The target is an ABM domain-containing protein from Actinomycetes, possibly a single domain of a larger chain. Its binding site combines helical residues, a stretch of loop and the adjoining strands. The binder was a 75-residue minibinder. All structures and binding effects described here were computed, and none were measured.

Target sequence: MSSGSGNMFSVYGQMTALPGRRDELIVLLLAGFRAGGDDSGLLHYSINTAFDDPDTIWLTQLWRDKDAHDETTRSERVAAVSRQVPPLLARQPDGAYGHTVHVGGRLTNG

Starting binder sequence: SALEQIEEAFEEFEEVMEEYMREIREVIRRLREGGEEGEEREELEEELEDLIRAAIMYPYLFMWELRPMLADLEQ

Predicted starting complex, target first:
């Protein structure tokens, strides 16, 4: 039985960049995740391009708990980066927040 | 508390929007009154477009980020 999911918190996001700005958006999002720092409580994330829409990306995030997510995303170090995102967007971001029931699988060392 | 966090979030939202509005008005003033031509004018026009887009899109990002705080009120 996996035991890593008690208070864990998941975020799934979708963002669509202006034409030609997708790679810039990806770089900015990476900067935002890194600005949170190693002790932020972010356990895993991925930034994914969409097969059906070259300007759309999907984000997945797994957090130790909701408080860690809320504190990190509201911190000035992360917020300063996030404020650079709106001018790159073609439409409103969307997605979902949820409590994590189970985490499985393995990650490769990068 | 959750209410204090929400109030702080809206105070920040107001500050960011006021700055966007101030910047937009200044770029408009320069485009109407300044002597910029050619490349310099094009750069100002691009800046204005970026500021307007930011001012339109930032509320959507704010609403997305507000959702977890609203969940705390239900506790």
């Amino acid at each position: 039985m996996s035991s890593g999911s008690g208070n864990m918190f998941s975020v799934y996001g979708q963002m669509t960049a202006l034409p030609g700005r997708r790679d810039e958006l990806i770089v900015l999002l990476l900067a935002g995740f890194r600005a949170g720092g190693d002790d932020s409580g972010l356990l895993h994330y991925s930034i994914n391009t969409a097969f059906d829409d070259p300007d759309t990306i999907w984000l997945t995030q797994l957090w130790r708990d909701k408080d860690a997510h809320d504190e990190t995303t509201r911190s000035e170090r992360v917020a300063a980066v996030s404020r650079q995102v709106p001018p790159l967007l073609a439409r409103q971001p969307d997605g979902a927040y949820g409590h994590t029931v189970h985490v499985g699988g393995r990650l490769t060392n990068g | 508390s959750a209410l204090e966090q929400i109030e702080e979030a809206f105070e920040e939202f107001e500050e960011v929007m006021e700055e966007y509005m101030r910047e937009i008005r200044e770029v408009i003033r320069r485009l109407r009154e300044g002597g910029e031509e050619g490349e310099e004018r094009e750069e100002l026009e691009e800046e204005l477009e970026d500021l307007i887009r930011a001012a339109i899109m930032y509320p959507y990002l704010f609403m997305w980020e507000l959702r977890p705080m609203l969940a705390d009120l239900e506790q």

At the start, the binder's second helix made most of the contacts. Its R53, A54, M57, Y58 and L61 covered the patch around target P86 and P87, while W64, R67 and P68 gathered around target Y97. Binder D72 paired with target K66, and E12, on the first helix, with target R74 and R83.

Each round altered the best binder so far, called the reference, which was initially the starting design.

## Round 1

With R53M, Y60Q and R67F, the binder was much less likely to bind, by the model. In the reference these positions had rested against target L18 and P87, Q92, and Y97, respectively. The substitutions removed two positive charges and an aromatic ring while adding a ring elsewhere. No reliable pose emerged, so the cause could not be located.

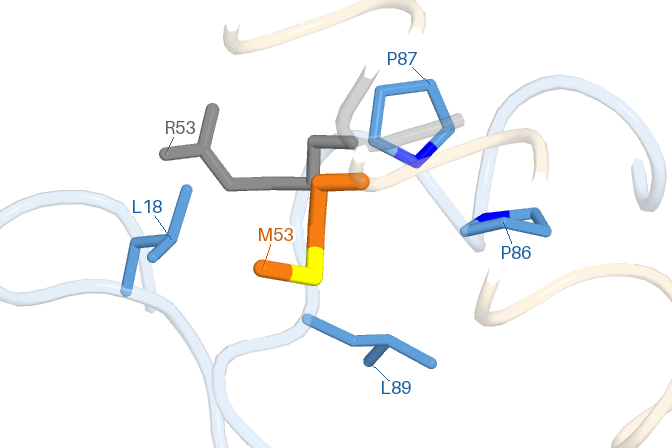
R53M is shown near target L18, P86, P87 and L89, with the old side chain gray, the new one orange and target residues blue. Each close-up shows one of several predicted models, with close polar atoms joined by dashes; the text goes by what most predictions agree on, which may be fewer bonds.

## Round 2

R53K, Y58M and D72E were expected to hurt binding badly. The charges were preserved, but binder Y58 lost the ring that had lain against target P86, and the acid paired with target K66 grew longer. Aromatic rings stack well on proline, making that loss a plausible cause, although the variant could not be placed with confidence.

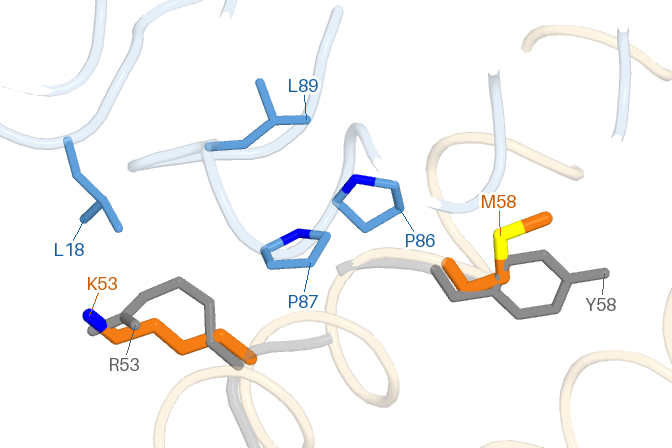
R53K and Y58M are shown with target L18, P86, P87 and L89.

## Round 3

Predicted affinity was higher with I6V, W64F and E65Q. Binder W64 had packed along target D94 through Y97. The smaller phenylalanine gave up a hydrogen bond to Y97, but kept the packing and the backbone hydrogen bond and also reached target V11. Binder Y60 gained contact with target P93, and R67 bonded to the backbone of target G95.

Position 6 had no lasting target contact, and position 65 only grazed target S82 and Y97. A better fit at 64 was therefore the likeliest explanation, though it was not isolated. This variant became the reference.

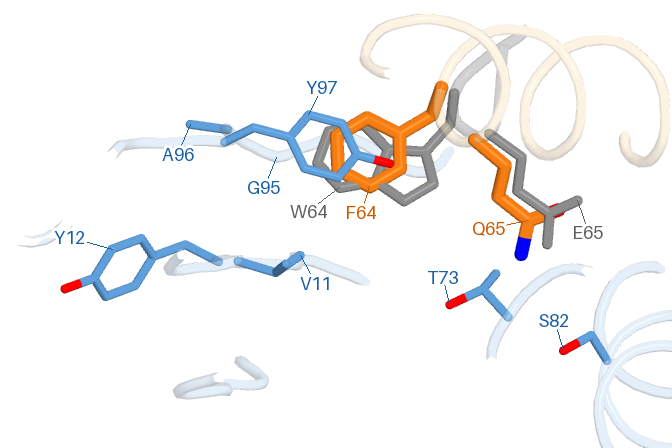
W64F and E65Q are shown among target V11, Y12, T73, S82, G95, A96 and Y97.

## Round 4

E18R, E23Q and M63R left predicted affinity essentially unchanged. None of these binder positions held a steady contact with the target before or after, which may explain why a sizeable shift toward positive charge mattered so little. The reference was retained.

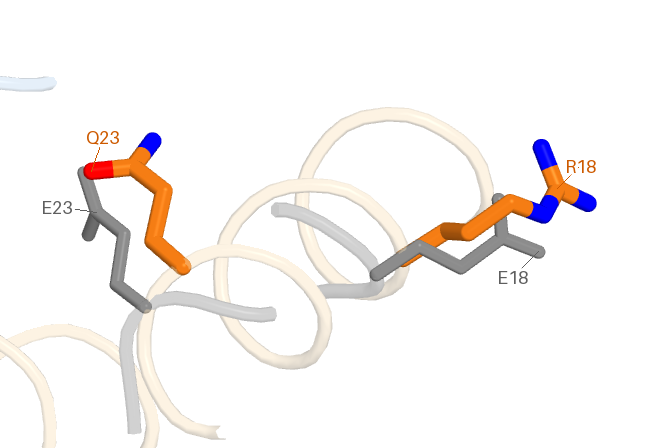
E18R and E23Q are shown, with no target residue near enough to draw.

## Round 5

The model rated a variant carrying A54L, Y58I and D72H much less likely to bind. Binder A54 had sat against target P87, where leucine may have been too bulky. Isoleucine removed the ring on target P86, and histidine removed the negative charge facing target K66. Without a dependable pose, each explanation remained an inference.

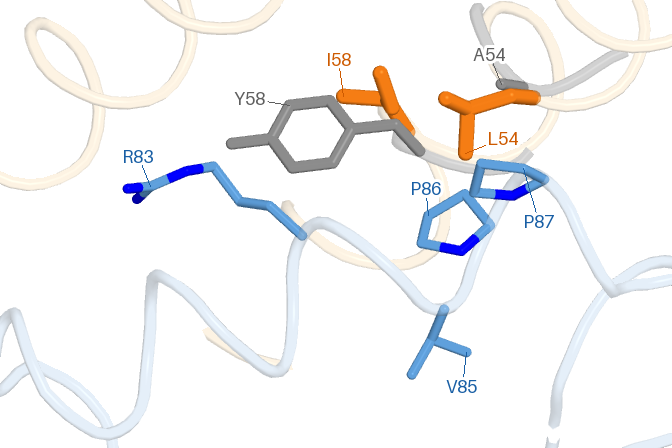
A54L and Y58I are shown by target R83, V85, P86 and P87, with the variant overlaid on the earlier pose.

## Round 6

E12Q, R53K and D72E together lowered predicted affinity. Binder K53 lost the contact that arginine had made with target L18. E72 kept the salt bridge to target K66, but now lay near target D67 as well as D70, suggesting added repulsion between acids.

There were gains too: binder Q12, at a position lacking steady contact in this reference, bonded to the backbone of target R74, while M57 reached target Q92 and Q65 reached target T73. These evidently did not compensate.

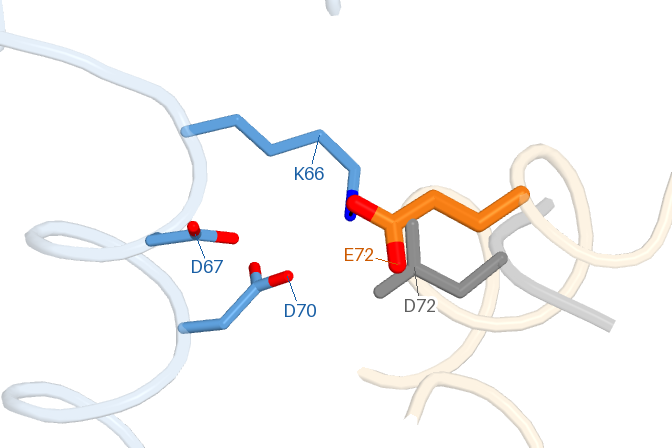
D72E is shown beside target K66, D67 and D70.

## Round 7

Combining E12V, R53M and F64Y was expected to hurt greatly. Tyrosine added a hydroxyl to the binder ring that had nestled against target V11 and D94 through Y97, and burying a hydroxyl without a partner is costly. However, the arginine on target L18 was also replaced, and no trustworthy pose was available to separate these effects.

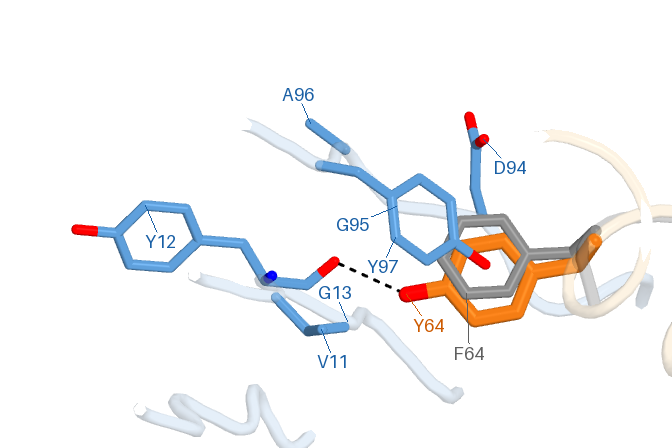
F64Y is shown with target V11, Y12, G13 and D94 through Y97.

## Round 8

E23Q, P59A and M63R made the binder much more likely to bind, by the model. The contacts did little to explain this: positions 23 and 59 stayed clear of the target, and binder R63 merely brushed target Q92.

E23Q and M63R had appeared in the neutral round 4, which pointed toward P59A, although E18R could have masked a benefit there. Proline lacks the backbone NH needed for helical hydrogen bonding, so alanine may have steadied the helix carrying most of the interface. All three substitutions passed into the new reference.

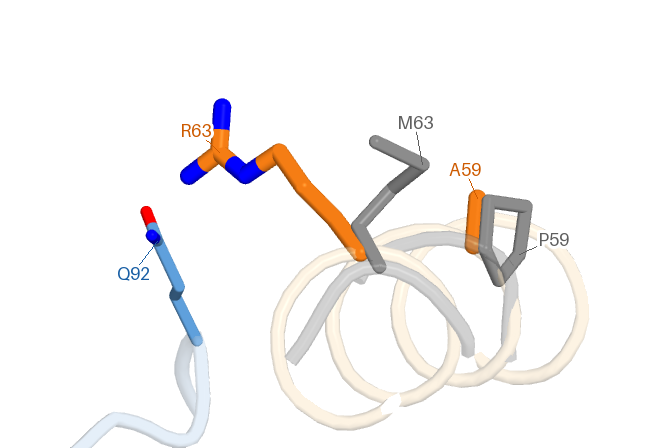
M63R and P59A are shown with target Q92.

## Round 9

Predicted affinity fell sharply with Y20H, Y58R and Q65L. Binder Y20 had only skimmed target P86 and P87, as Q65 had target Y97, whereas Y58 had packed on target P86. Arginine at 58 replaced a ring with a positive charge not far from target R83. That may have been unfavorable, but the variant's placement was too uncertain to tell.

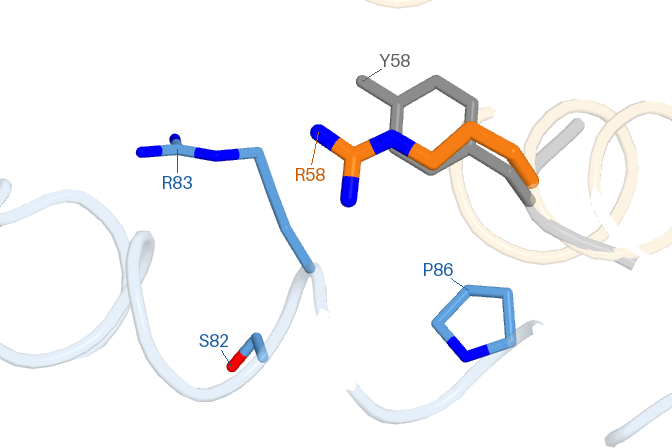
Y58R is shown near target S82, R83 and P86, with the variant overlaid on the earlier pose.

## Round 10

Q5E, A59P and Y60W were expected to hurt substantially. Yet binder E5 turned a glancing contact with target R74 into a salt bridge, and W60 lay on target Q92 and P93 just as tyrosine had. Binder V16 and R53 also gained packing on target R83 and P87, respectively.

The contacts thus gave no clear reason for the decline. The return of proline at 59, still away from the target, fitted the idea that helix regularity mattered.

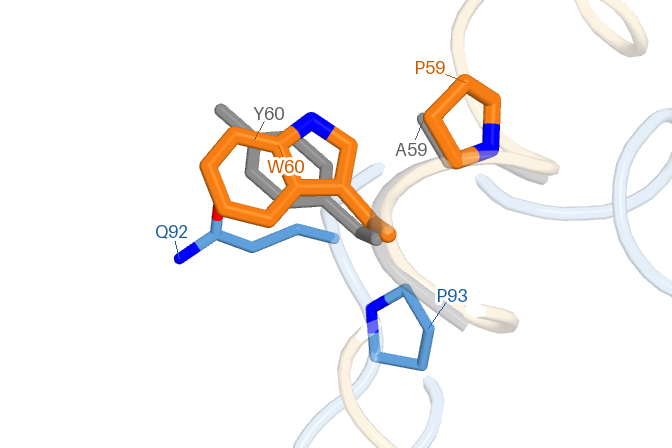
Y60W and A59P are shown with target Q92 and P93.

## Round 11

A binder with E8Q, R53E and P68M had much lower predicted affinity. Position 8 remained marginal to target R74, while E53 lost the contact with target L18. Binder M68 kept its backbone hydrogen bond to target K66 and its packing on Y97, and extended to target F9, V11 and H69.

Nearby, however, binder F64 lost its packing on target D94 and its backbone bond to Y97, and R67 lost its bond to target G95. Binder D72 pressed against target K66 but also approached the acidic D67. The longer methionine may have displaced its neighbors, so removing a proline was no guarantee of improvement.

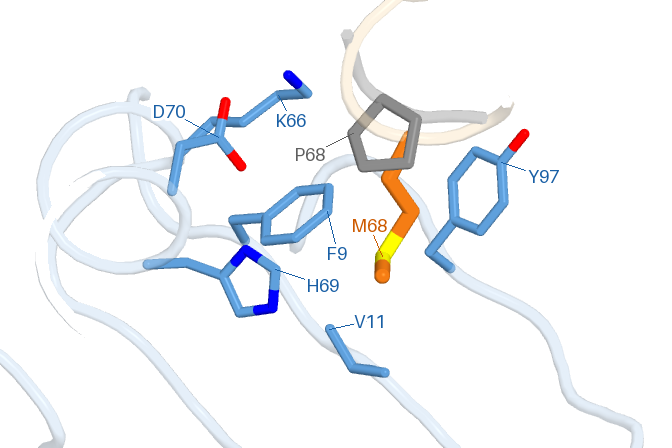
P68M is shown among target F9, V11, K66, H69, D70 and Y97.

## Round 12

By the model, A2E, F64W and R67K made binding less likely. Binder position 2 stayed off the target, and K67 preserved arginine's salt bridge to target D94, bond to G95 and packing on Y97. Tryptophan at 64 regained its extra hydrogen bond to Y97, but exchanged target V11 and A96 for G13, M15 and P93. Together with round 3, this suggested that phenylalanine's fit was worth more than that bond.

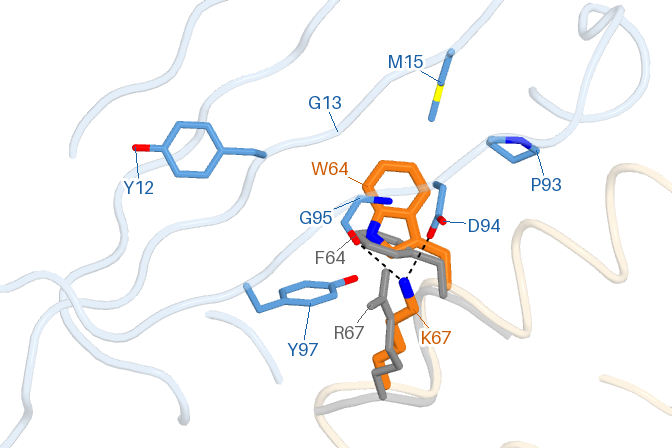
F64W and R67K are shown with target Y12, G13, M15, P93, D94, G95 and Y97.

## Round 13

E12Q, R63I and D72A brought a steep drop in predicted affinity. In this reference, binder E12 had paired with target R83 and D72 with target K66, while R63 had scarcely met target Q92. Each acid also lay near a target acid, E76 and D70 respectively. No convincing pose resulted, but the salt bridges may have been worth more than relief from that repulsion.

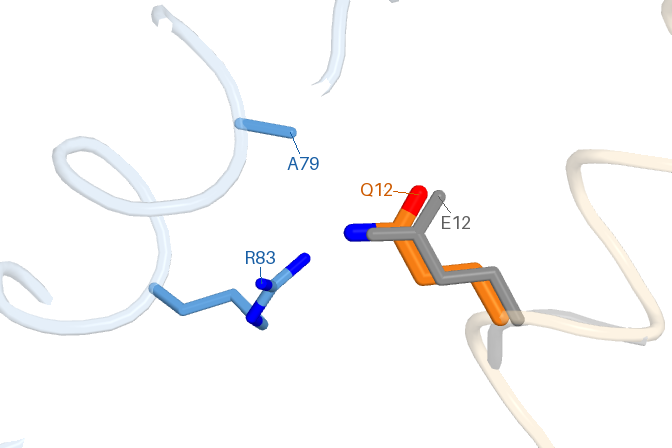
E12Q is shown near target A79 and R83, with the variant overlaid on the earlier pose.

## Round 14

With Q5E, Y60K and Q65E, the modelled chance of binding was far lower. Binder positions 5 and 65 remained at the fringes of target R74 and Y97, so the salt bridge of round 10 did not recur. K60 packed against and hydrogen-bonded to target Q92 but lost P93. A flexible lysine was perhaps a poor replacement for a ring on proline, though the added acids could also have contributed.

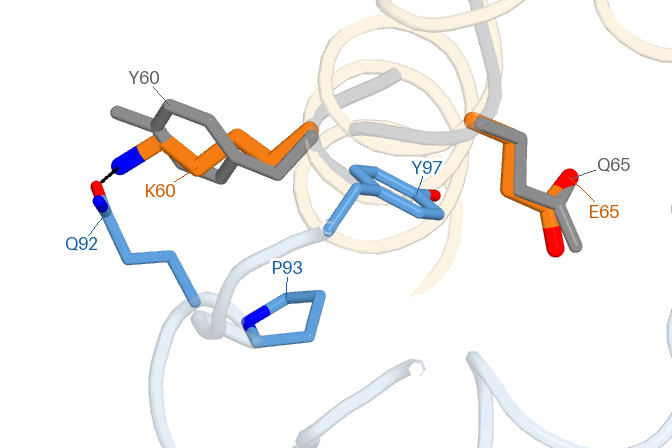
Y60K and Q65E are shown with target Q92, P93 and Y97.

## Round 15

E8H, A54S and Q65K were expected to hurt severely. Binder positions 8 and 65 had made only slight contact with target R74 and Y97. Serine at 54 put a polar group where alanine had met the nonpolar ring of target P87, and it also favors helices less. The pose was too doubtful to confirm either explanation.

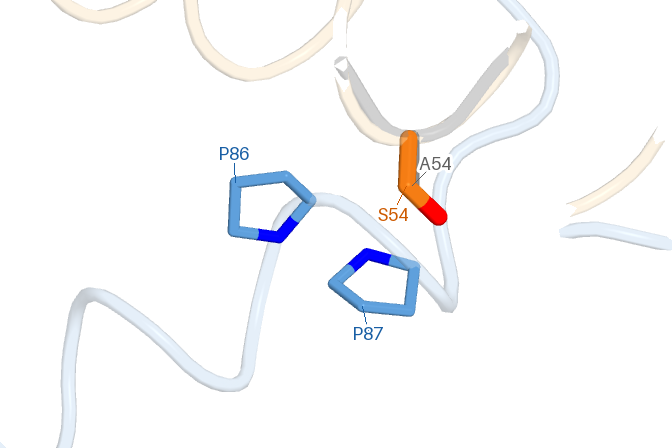
A54S is shown by target P86 and P87, with the variant overlaid on the earlier pose.

## Round 16

Predicted affinity was far lower for Q5E, F64M and R67Y. Binder position 5 had been peripheral, but methionine removed the ring at 64 that lay along the target strand, and tyrosine at 67 could not supply the charge that paired with target D94. Both losses plausibly mattered, although no credible pose was obtained.

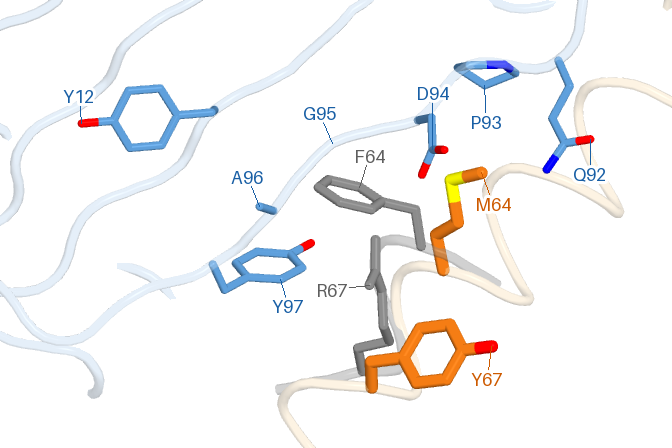
F64M and R67Y are shown with target Y12 and Q92 through Y97, with the variant overlaid on the earlier pose.

## The resulting design

The best design was that of round 8, carrying I6V, E23Q, P59A, M63R, W64F and E65Q. Its predicted affinity was much higher than that of the starting binder, and its interface was modelled with confidence.

Final binder sequence: SALEQVEEAFEEFEEVMEEYMRQIREVIRRLREGGEEGEEREELEEELEDLIRAAIMYAYLFRFQLRPMLADLEQ

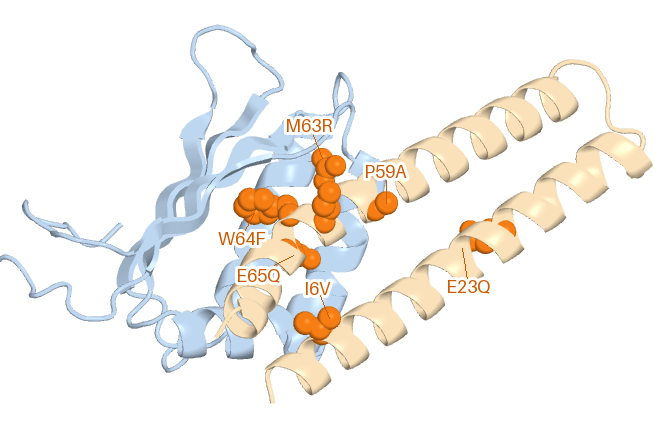
The whole complex is shown with the target pale blue, the binder pale orange and side chains that differ from the start as orange spheres.

## What the target wants

Because substitutions came in groups, the preferences at single positions remained inferences. The predictions favored a regular second helix, with alanine rather than proline at binder position 59. Along it, they favored a small nonpolar residue at 54 against target P87, M57 and L61 around target P86, and tyrosines at 58 and 60 on target P86 and P93.

Against the target strand from D94 to Y97, they favored phenylalanine at 64, a positive side chain at 67 and the compact P68. Arginine at 53 suited target L18, while binder E12 and the short D72 supplied acids for target R83 and K66.

The predictions argued against bulk or polarity at 54, loss of the rings at 58, 60 and 64, and lengthening or neutralizing D72. They also gave no support to adding a contact at the expense of the packing and backbone hydrogen bonds along the target strand.